Engineer: The target is FosA, a bacterial glutathione transferase that confers fosfomycin resistance. Our nanobody addresses a mostly helical site bordered by a strand and a loop.

Target sequence: MTITNINHITLAVSNIHRAFSFYKDVLGFKPLVKWDQGAYFLIGDFWFCLNVDLAREPQSCYTHYAFSVSSEDFEMMADKIQNSGAHIFKENTSPGESLYFLDPDGHKLEIHVGNSEARIAAKKANLGNWKNVEWFV

Starting nanobody: QVQLQESGGGLVQPGGSLRLSCAASGFDLKFFAMSWVRQAPGEGREWVSTIDGFGGITYYADSVKGRFTIARDNVKNTLYLLMDSLKSDDTAVYYCARFWLYRKRFKYWGQGTQVTVSS

Here is the predicted structure of the unmutated complex.
Amino acid sequence: MTITNINHITLAVSNIHRAFSFYKDVLGFKPLVKWDQGAYFLIGDFWFCLNVDLAREPQSCYTHYAFSVSSEDFEMMADKIQNSGAHIFKENTSPGESLYFLDPDGHKLEIHVGNSEARIAAKKANLGNWKNVEWFV
Amino acid sequence: QVQLQESGGGLVQPGGSLRLSCAASGFDLKFFAMSWVRQAPGEGREWVSTIDGFGGITYYADSVKGRFTIARDNVKNTLYLLMDSLKSDDTAVYYCARFWLYRKRFKYWGQGTQVTVSS
């Protein structure tokens, strides 16, 4: 018996109209449904959800969600996100292009060009500041 | 694939008015900062005005405040510069350009349109 996939992710938001507009208009996620307490989207085939939760507070930790973008589209998407007024919370120092930004509720997000295979290959070639590495691939 | 084409330049008397247009294709103007930049003969390029993406907040160089107005028409995907009270110092080639906020530099320039203010 095994877990086969991530079925969906739900992010807590304080203002459903503001959040819906950001994910639909800035990030270009395909809306499925919106109601007074939430919304569902698709990112390709991935089910992405918003739910109103007024207890939501921004977190200082590194936990974030990364969305894929092609190398061809990266710069246009990054520029669009910055033009929307999203706060950039760190500079990219990792292999592959990335933009790290906040959504309107302070969720840490990333757009990234690359995949795990590319990252593993890059790190096998140069560990950088990684120490005591154990490979399982 | 991104293209910008300016038009509307010409010869005008001091104190006159002119409207420049910049037709954009390959992207939606409303999502990006768009600027007018001018270059007088023998001089470097001088920023004139910017309209930001989404909210459409406008910014002007001190030399043109109160005389020039930047605007856009999102349906026609066209940027405008409305120039009033023109002076001889406004004589230049005027370019529309997309300011690339991510890289903090201008990208995608038009060919320019000549504005000449002369009696």

Analyst: The structures here are predictions, and every binding outcome comes from scoring their interfaces, not from measurement. Numbering is sequential along each chain, with no antibody scheme.

Engineer: What happens with Phe54 to Tyr, in CDR2?

Analyst: Predicted affinity decreases. Phe54 lies against the target's Val26, Lys80, Asn83 and Ser84, while tyrosine keeps only Val26 and Ser84. The added hydroxyl may shift the ring.

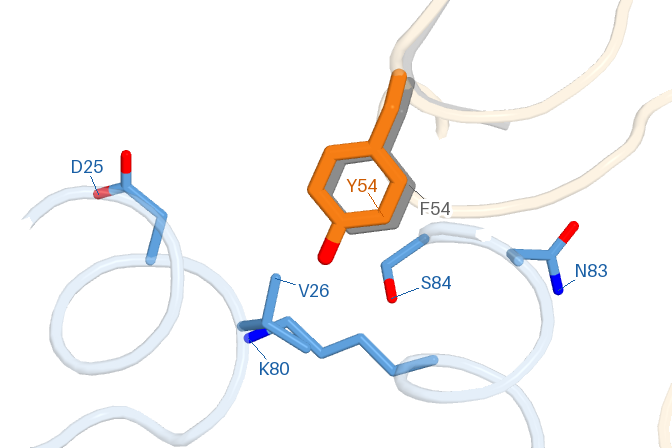
Phe54 to Tyr, old side chain gray and new orange, with target Val26, Lys80, Asn83 and Ser84 in blue. The close-ups each come from a single predicted structure, whose polar contacts are dashed; the text counts only contacts that most of the models share.

Engineer: And Phe54 to Thr?

Analyst: The calculation strongly disfavors it, and no reliable pose emerges. Threonine is probably too short to cover the same surface.

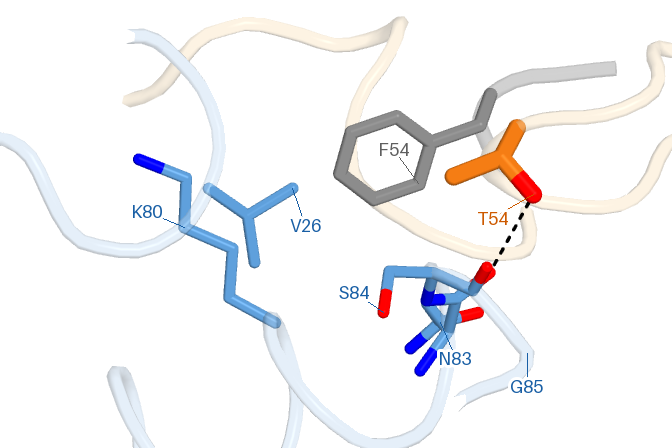
Phe54 to Thr beside target Val26, Lys80, Asn83 and Ser84.

Engineer: How about Trp100 to Asn, in CDR3?

Analyst: It is computed to be favorable and becomes the current lead. Tryptophan rests on target Glu75; asparagine hydrogen-bonds to it and contacts target Asp79, so a small amide seems to suit this acidic patch. Binder Lys107 gains a salt bridge to Glu75, although binder Tyr102 lets go of Asp79.

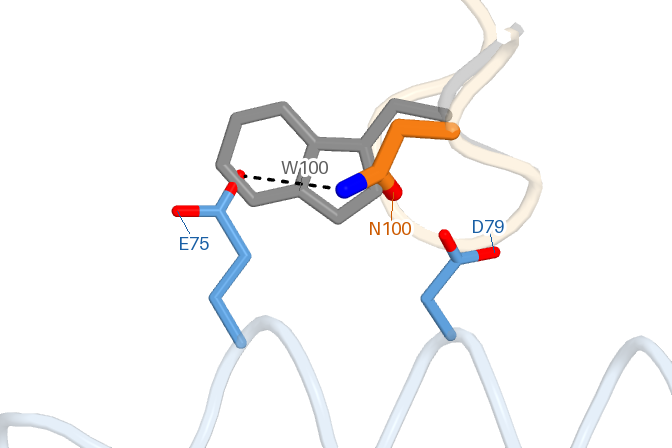
Trp100 to Asn with target Glu75 and Asp79.

Engineer: What does Phe32 to Trp do in CDR1?

Analyst: Predicted affinity decreases sharply. Either ring contacts target Met76, Asp79 and Lys80, but binder Phe27 now loses Met76 and binder Phe54 loses Lys80. The larger ring may displace its neighbors.

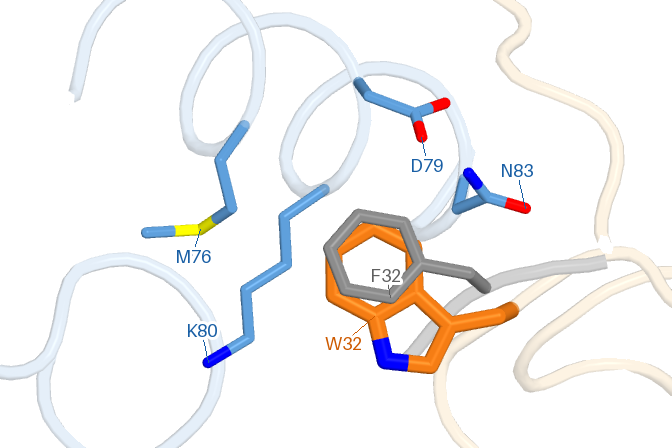
Phe32 to Trp near target Met76, Asp79 and Lys80.

Engineer: And Gly53 to Ser, in CDR2?

Analyst: That step is inferior by the score. Glycine only grazes target Asn83, whereas serine hydrogen-bonds to its backbone. However, binder Phe54 loses target Val26 and Lys80, and binder Phe27 loses target Met76. The new bond apparently cannot repay the lost packing.

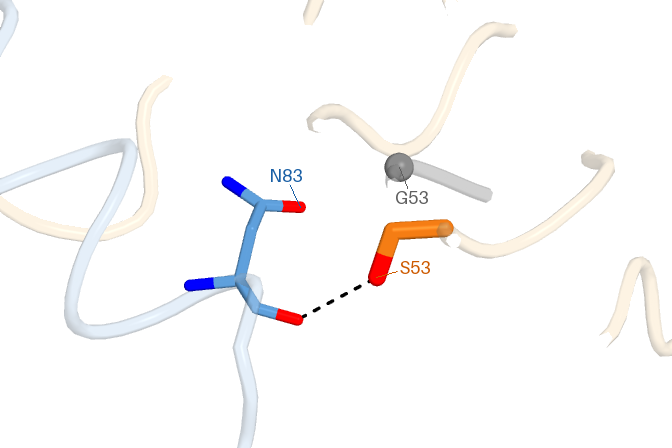
Gly53 to Ser beside target Asn83.

Engineer: What about Phe32 to Tyr together with Phe54 to Val?

Analyst: The pair is computed to be unfavorable. Tyr32 keeps the old contacts and adds a hydrogen bond to target Met76's backbone. Val54 forms a backbone hydrogen bond with target Asn83 but gives up Val26 and Lys80. That loss could be responsible, though neither mutation is isolated.

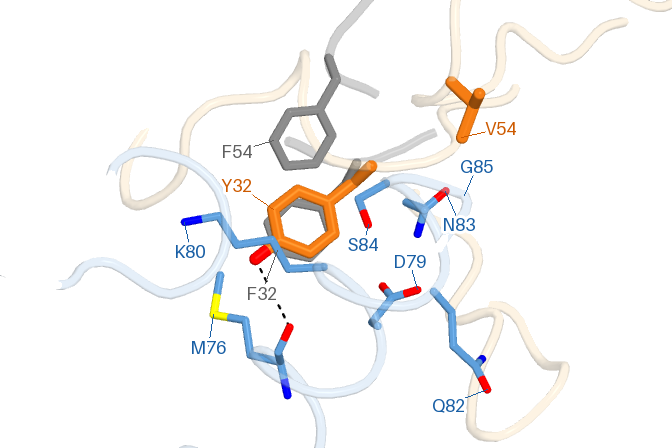
Phe32 to Tyr and Phe54 to Val with target Met76, Lys80, Asn83 and Ser84.

Engineer: How does Gly53 to Tyr fare?

Analyst: It is predicted to be very damaging, and the nanobody cannot be placed with confidence. Taken with serine, this suggests little room for a side chain beside target Asn83, or a loop shape that needs glycine.

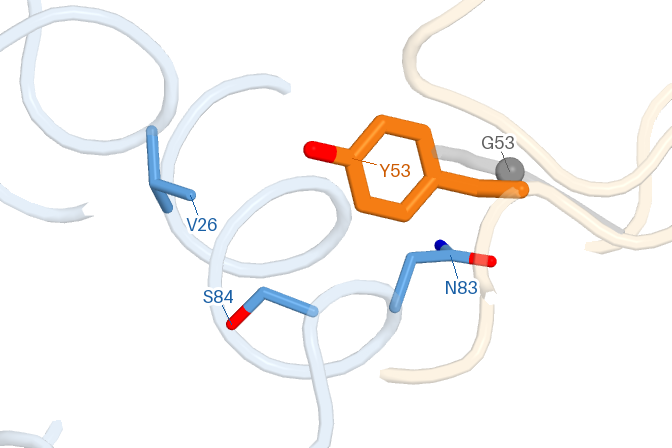
Gly53 to Tyr near target Val26, Asn83 and Ser84.

Engineer: And Leu101 to Thr, in CDR3?

Analyst: It is predicted to be tolerated, with little change, so the current lead keeps leucine. The backbone hydrogen bond to target Asp79 survives, while packing against target Gln82 and Asn83 gives way to a hydrogen bond with Asn83. Binder Phe31 also replaces Ala33 as a backbone partner for Asn83. These trades seem to cancel.

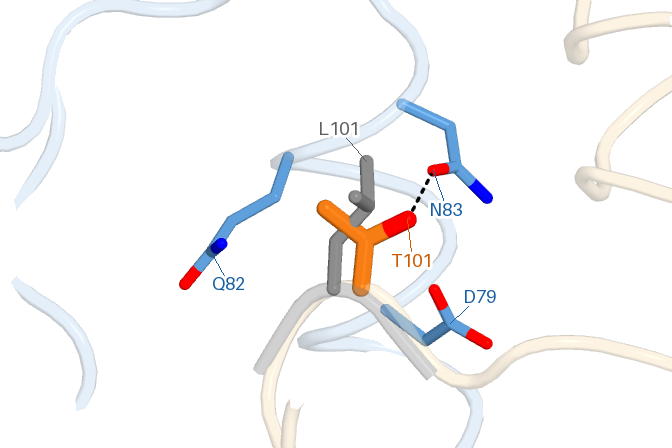
Leu101 to Thr with target Asp79, Gln82 and Asn83.

Engineer: Next door, what about Tyr102 to Arg?

Analyst: The calculation disfavors it. Tyrosine covers a hydrophobic patch of target Phe74, Ala78 and Leu99. Arginine gains a salt bridge to target Glu75 but leaves Phe74, and binder Arg103 loses its bridge to target Glu97. Charge appears a poor substitute for the ring.

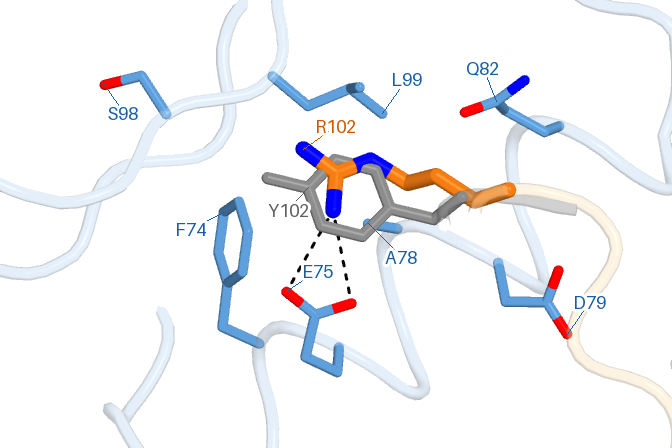
Tyr102 to Arg among target Phe74, Glu75, Ala78 and Leu99.

Engineer: Suppose Phe32 to Asn comes with Arg103 to His, in CDR3?

Analyst: Predicted affinity decreases greatly, leaving no dependable pose. The step removes both the ring on target Met76, Asp79 and Lys80 and the arginine bridging target Glu75 and Glu97. Their shares cannot be separated.

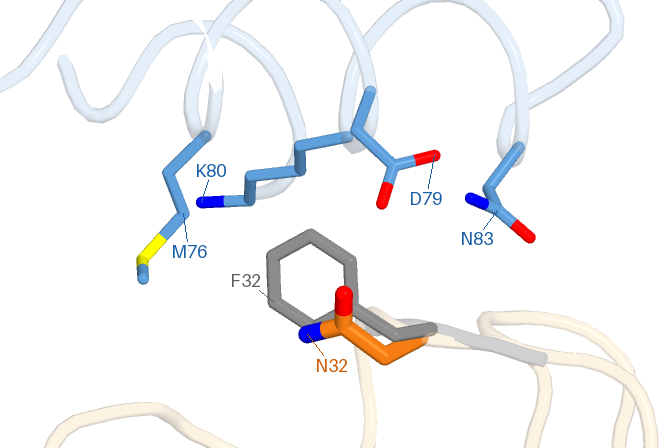
Phe32 to Asn, overlaid on the earlier design's pose, with target Met76, Asp79 and Lys80.

Engineer: And Tyr102 to Ser?

Analyst: It is far inferior by the score. Serine merely brushes target Asp79 and Gln82, abandoning the hydrophobic patch. A hydroxyl without the ring seems unable to anchor the loop.

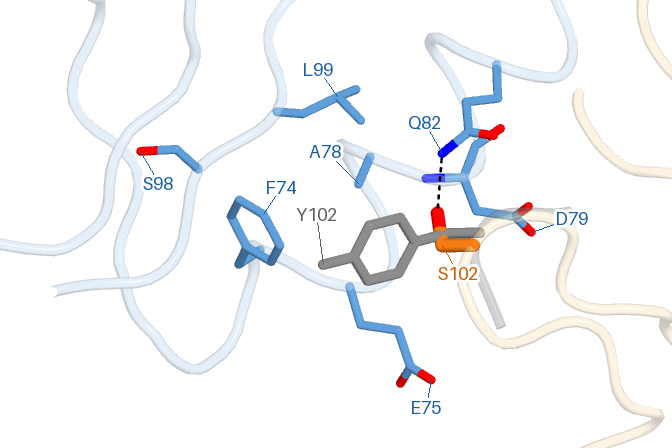
Tyr102 to Ser near target Phe74, Ala78, Asp79, Gln82 and Leu99.

Engineer: What of Tyr102 to Phe plus Arg103 to Tyr?

Analyst: Together they are computed to be about neutral and are not carried forward. Phe102 covers the same patch, suggesting that the ring is what matters. Tyr103 touches target Glu75 without arginine's salt bridges. Binder Lys107 also loses Glu75, but binder Arg98 and Tyr108 engage it, perhaps compensating.

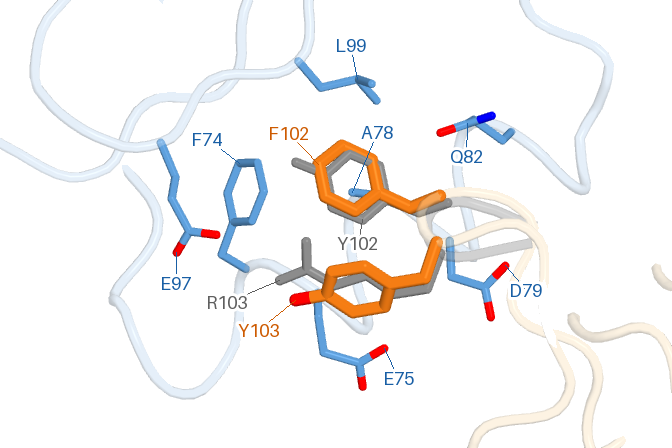
Tyr102 to Phe and Arg103 to Tyr with target Phe74, Glu75, Glu97 and Leu99.

Engineer: How about Phe31 to Tyr in CDR1, with Lys107 to Arg in CDR3?

Analyst: This step is predicted to be advantageous, and both mutations enter the current lead. Tyr31 rests on target Lys80 as phenylalanine does, and Arg107 preserves the salt bridge to target Glu75. The contacts explain neither the gain nor which mutation supplies it.

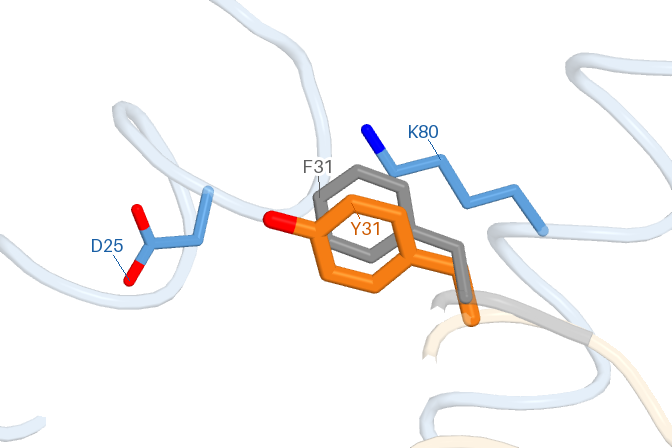
Phe31 to Tyr beside target Asp25 and Lys80.

Engineer: Then Tyr31 to Leu?

Analyst: It is computed to be highly unfavorable. Leucine still touches target Lys80, but binder Phe27 loses target Met76. A flat ring may support CDR1 better than a branched chain.

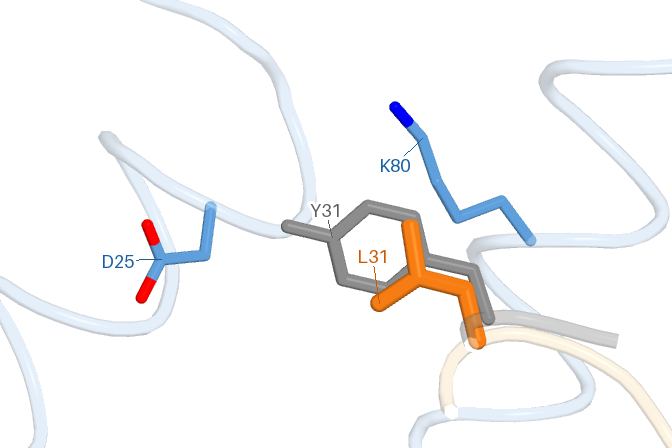
Tyr31 to Leu beside target Asp25 and Lys80.

Engineer: What follows from Gly53 to Gln with Arg107 to His?

Analyst: Predicted affinity decreases steeply, and the pose becomes uncertain. In the current lead, Gly53's backbone hydrogen-bonds to target Asn83 and Arg107 pairs with target Glu75. Glutamine may crowd the loop, and histidine is mostly uncharged; either could contribute.

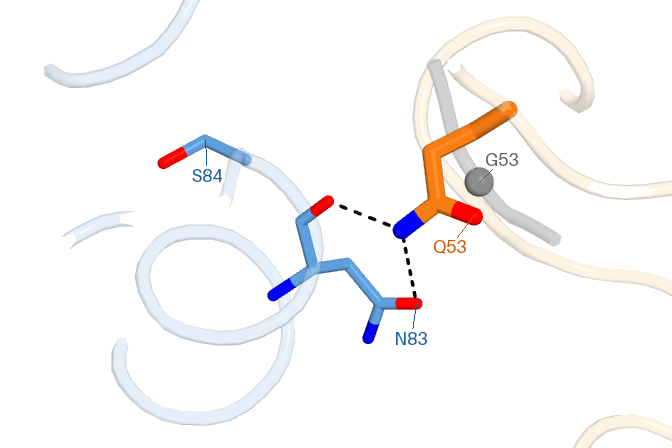
Gly53 to Gln near target Asn83 and Ser84.

Engineer: And Phe27 to Val, in CDR1?

Analyst: It is disfavored by the calculation. Both side chains reach target Met76, so the contacts offer no clear reason, although valine may bury less of it.

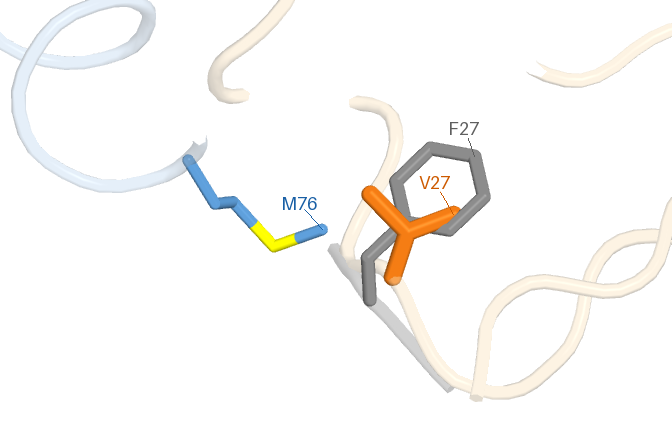
Phe27 to Val with target Met76.

Engineer: What about Arg98 to Ile, at the start of CDR3?

Analyst: Predicted affinity increases greatly, making this the current lead. Arg98 forms a salt bridge with target Asp79 in the starting design, but by now hardly reaches it or target Met76. Isoleucine settles against Met76, as do binder Tyr108 and framework Val2. Binder Asn100 gains a hydrogen bond to Asp79, while binder Ala33 loses one to target Asn83. Replacing an underused charge plausibly lets a hydrophobic cluster close around the methionine.

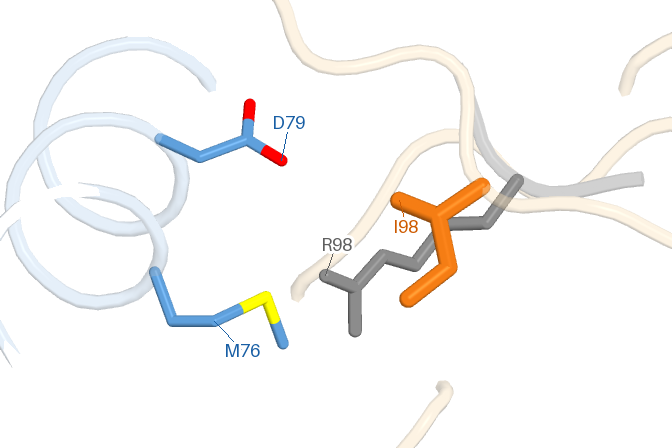
Arg98 to Ile beside target Met76 and Asp79.

Engineer: And Tyr102 to Ile?

Analyst: That is predicted to be damaging, so tyrosine stays. Isoleucine contacts target Ala78 and Gln82 but loses Phe74, Leu99 and the hydrogen bond that tyrosine now makes to target Glu97. Hydrophobicity without the ring's reach seems insufficient.

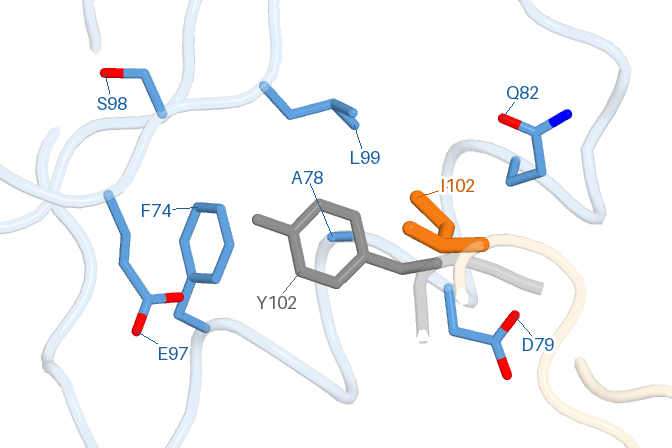
Tyr102 to Ile among target Phe74, Ala78, Gln82, Glu97 and Leu99.

Engineer: Which design comes out best overall?

Analyst: The one carrying Phe31 to Tyr, Arg98 to Ile, Trp100 to Asn and Lys107 to Arg. It is far superior to the start by the score, with a confidently predicted interface.

Its sequence is: QVQLQESGGGLVQPGGSLRLSCAASGFDLKYFAMSWVRQAPGEGREWVSTIDGFGGITYYADSVKGRFTIARDNVKNTLYLLMDSLKSDDTAVYYCAIFNLYRKRFRYWGQGTQVTVSS

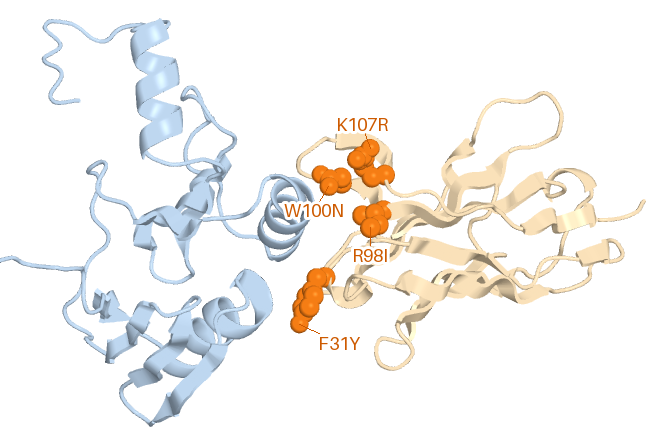
The final complex, target pale blue and binder pale orange, with side chains that differ from the start as orange spheres.

Engineer: So what does this target want from a binder?

Analyst: The predictions favor hydrophobic enclosure of target Met76 by binder Ile98, Phe27, Phe32, Val2 and Tyr108. They favor aromatic rings at binder position 31, against target Lys80, and at 102, over target Phe74, Ala78 and Leu99, with phenylalanine at 54 spanning target Val26 and Lys80.

For the target's acidic Glu75, Asp79 and Glu97, they favor polar partners: binder Asn100, Arg103, Arg107 and the backbone of Leu101, with some latitude at 101 and 103.

They disfavor side chains at binder position 53, tryptophan at 32, tyrosine at 54, and the nonaromatic replacements tried at 27, 31, 54 and 102. An extra hydrogen bond or salt bridge is not expected to help here if it costs those rings their packing.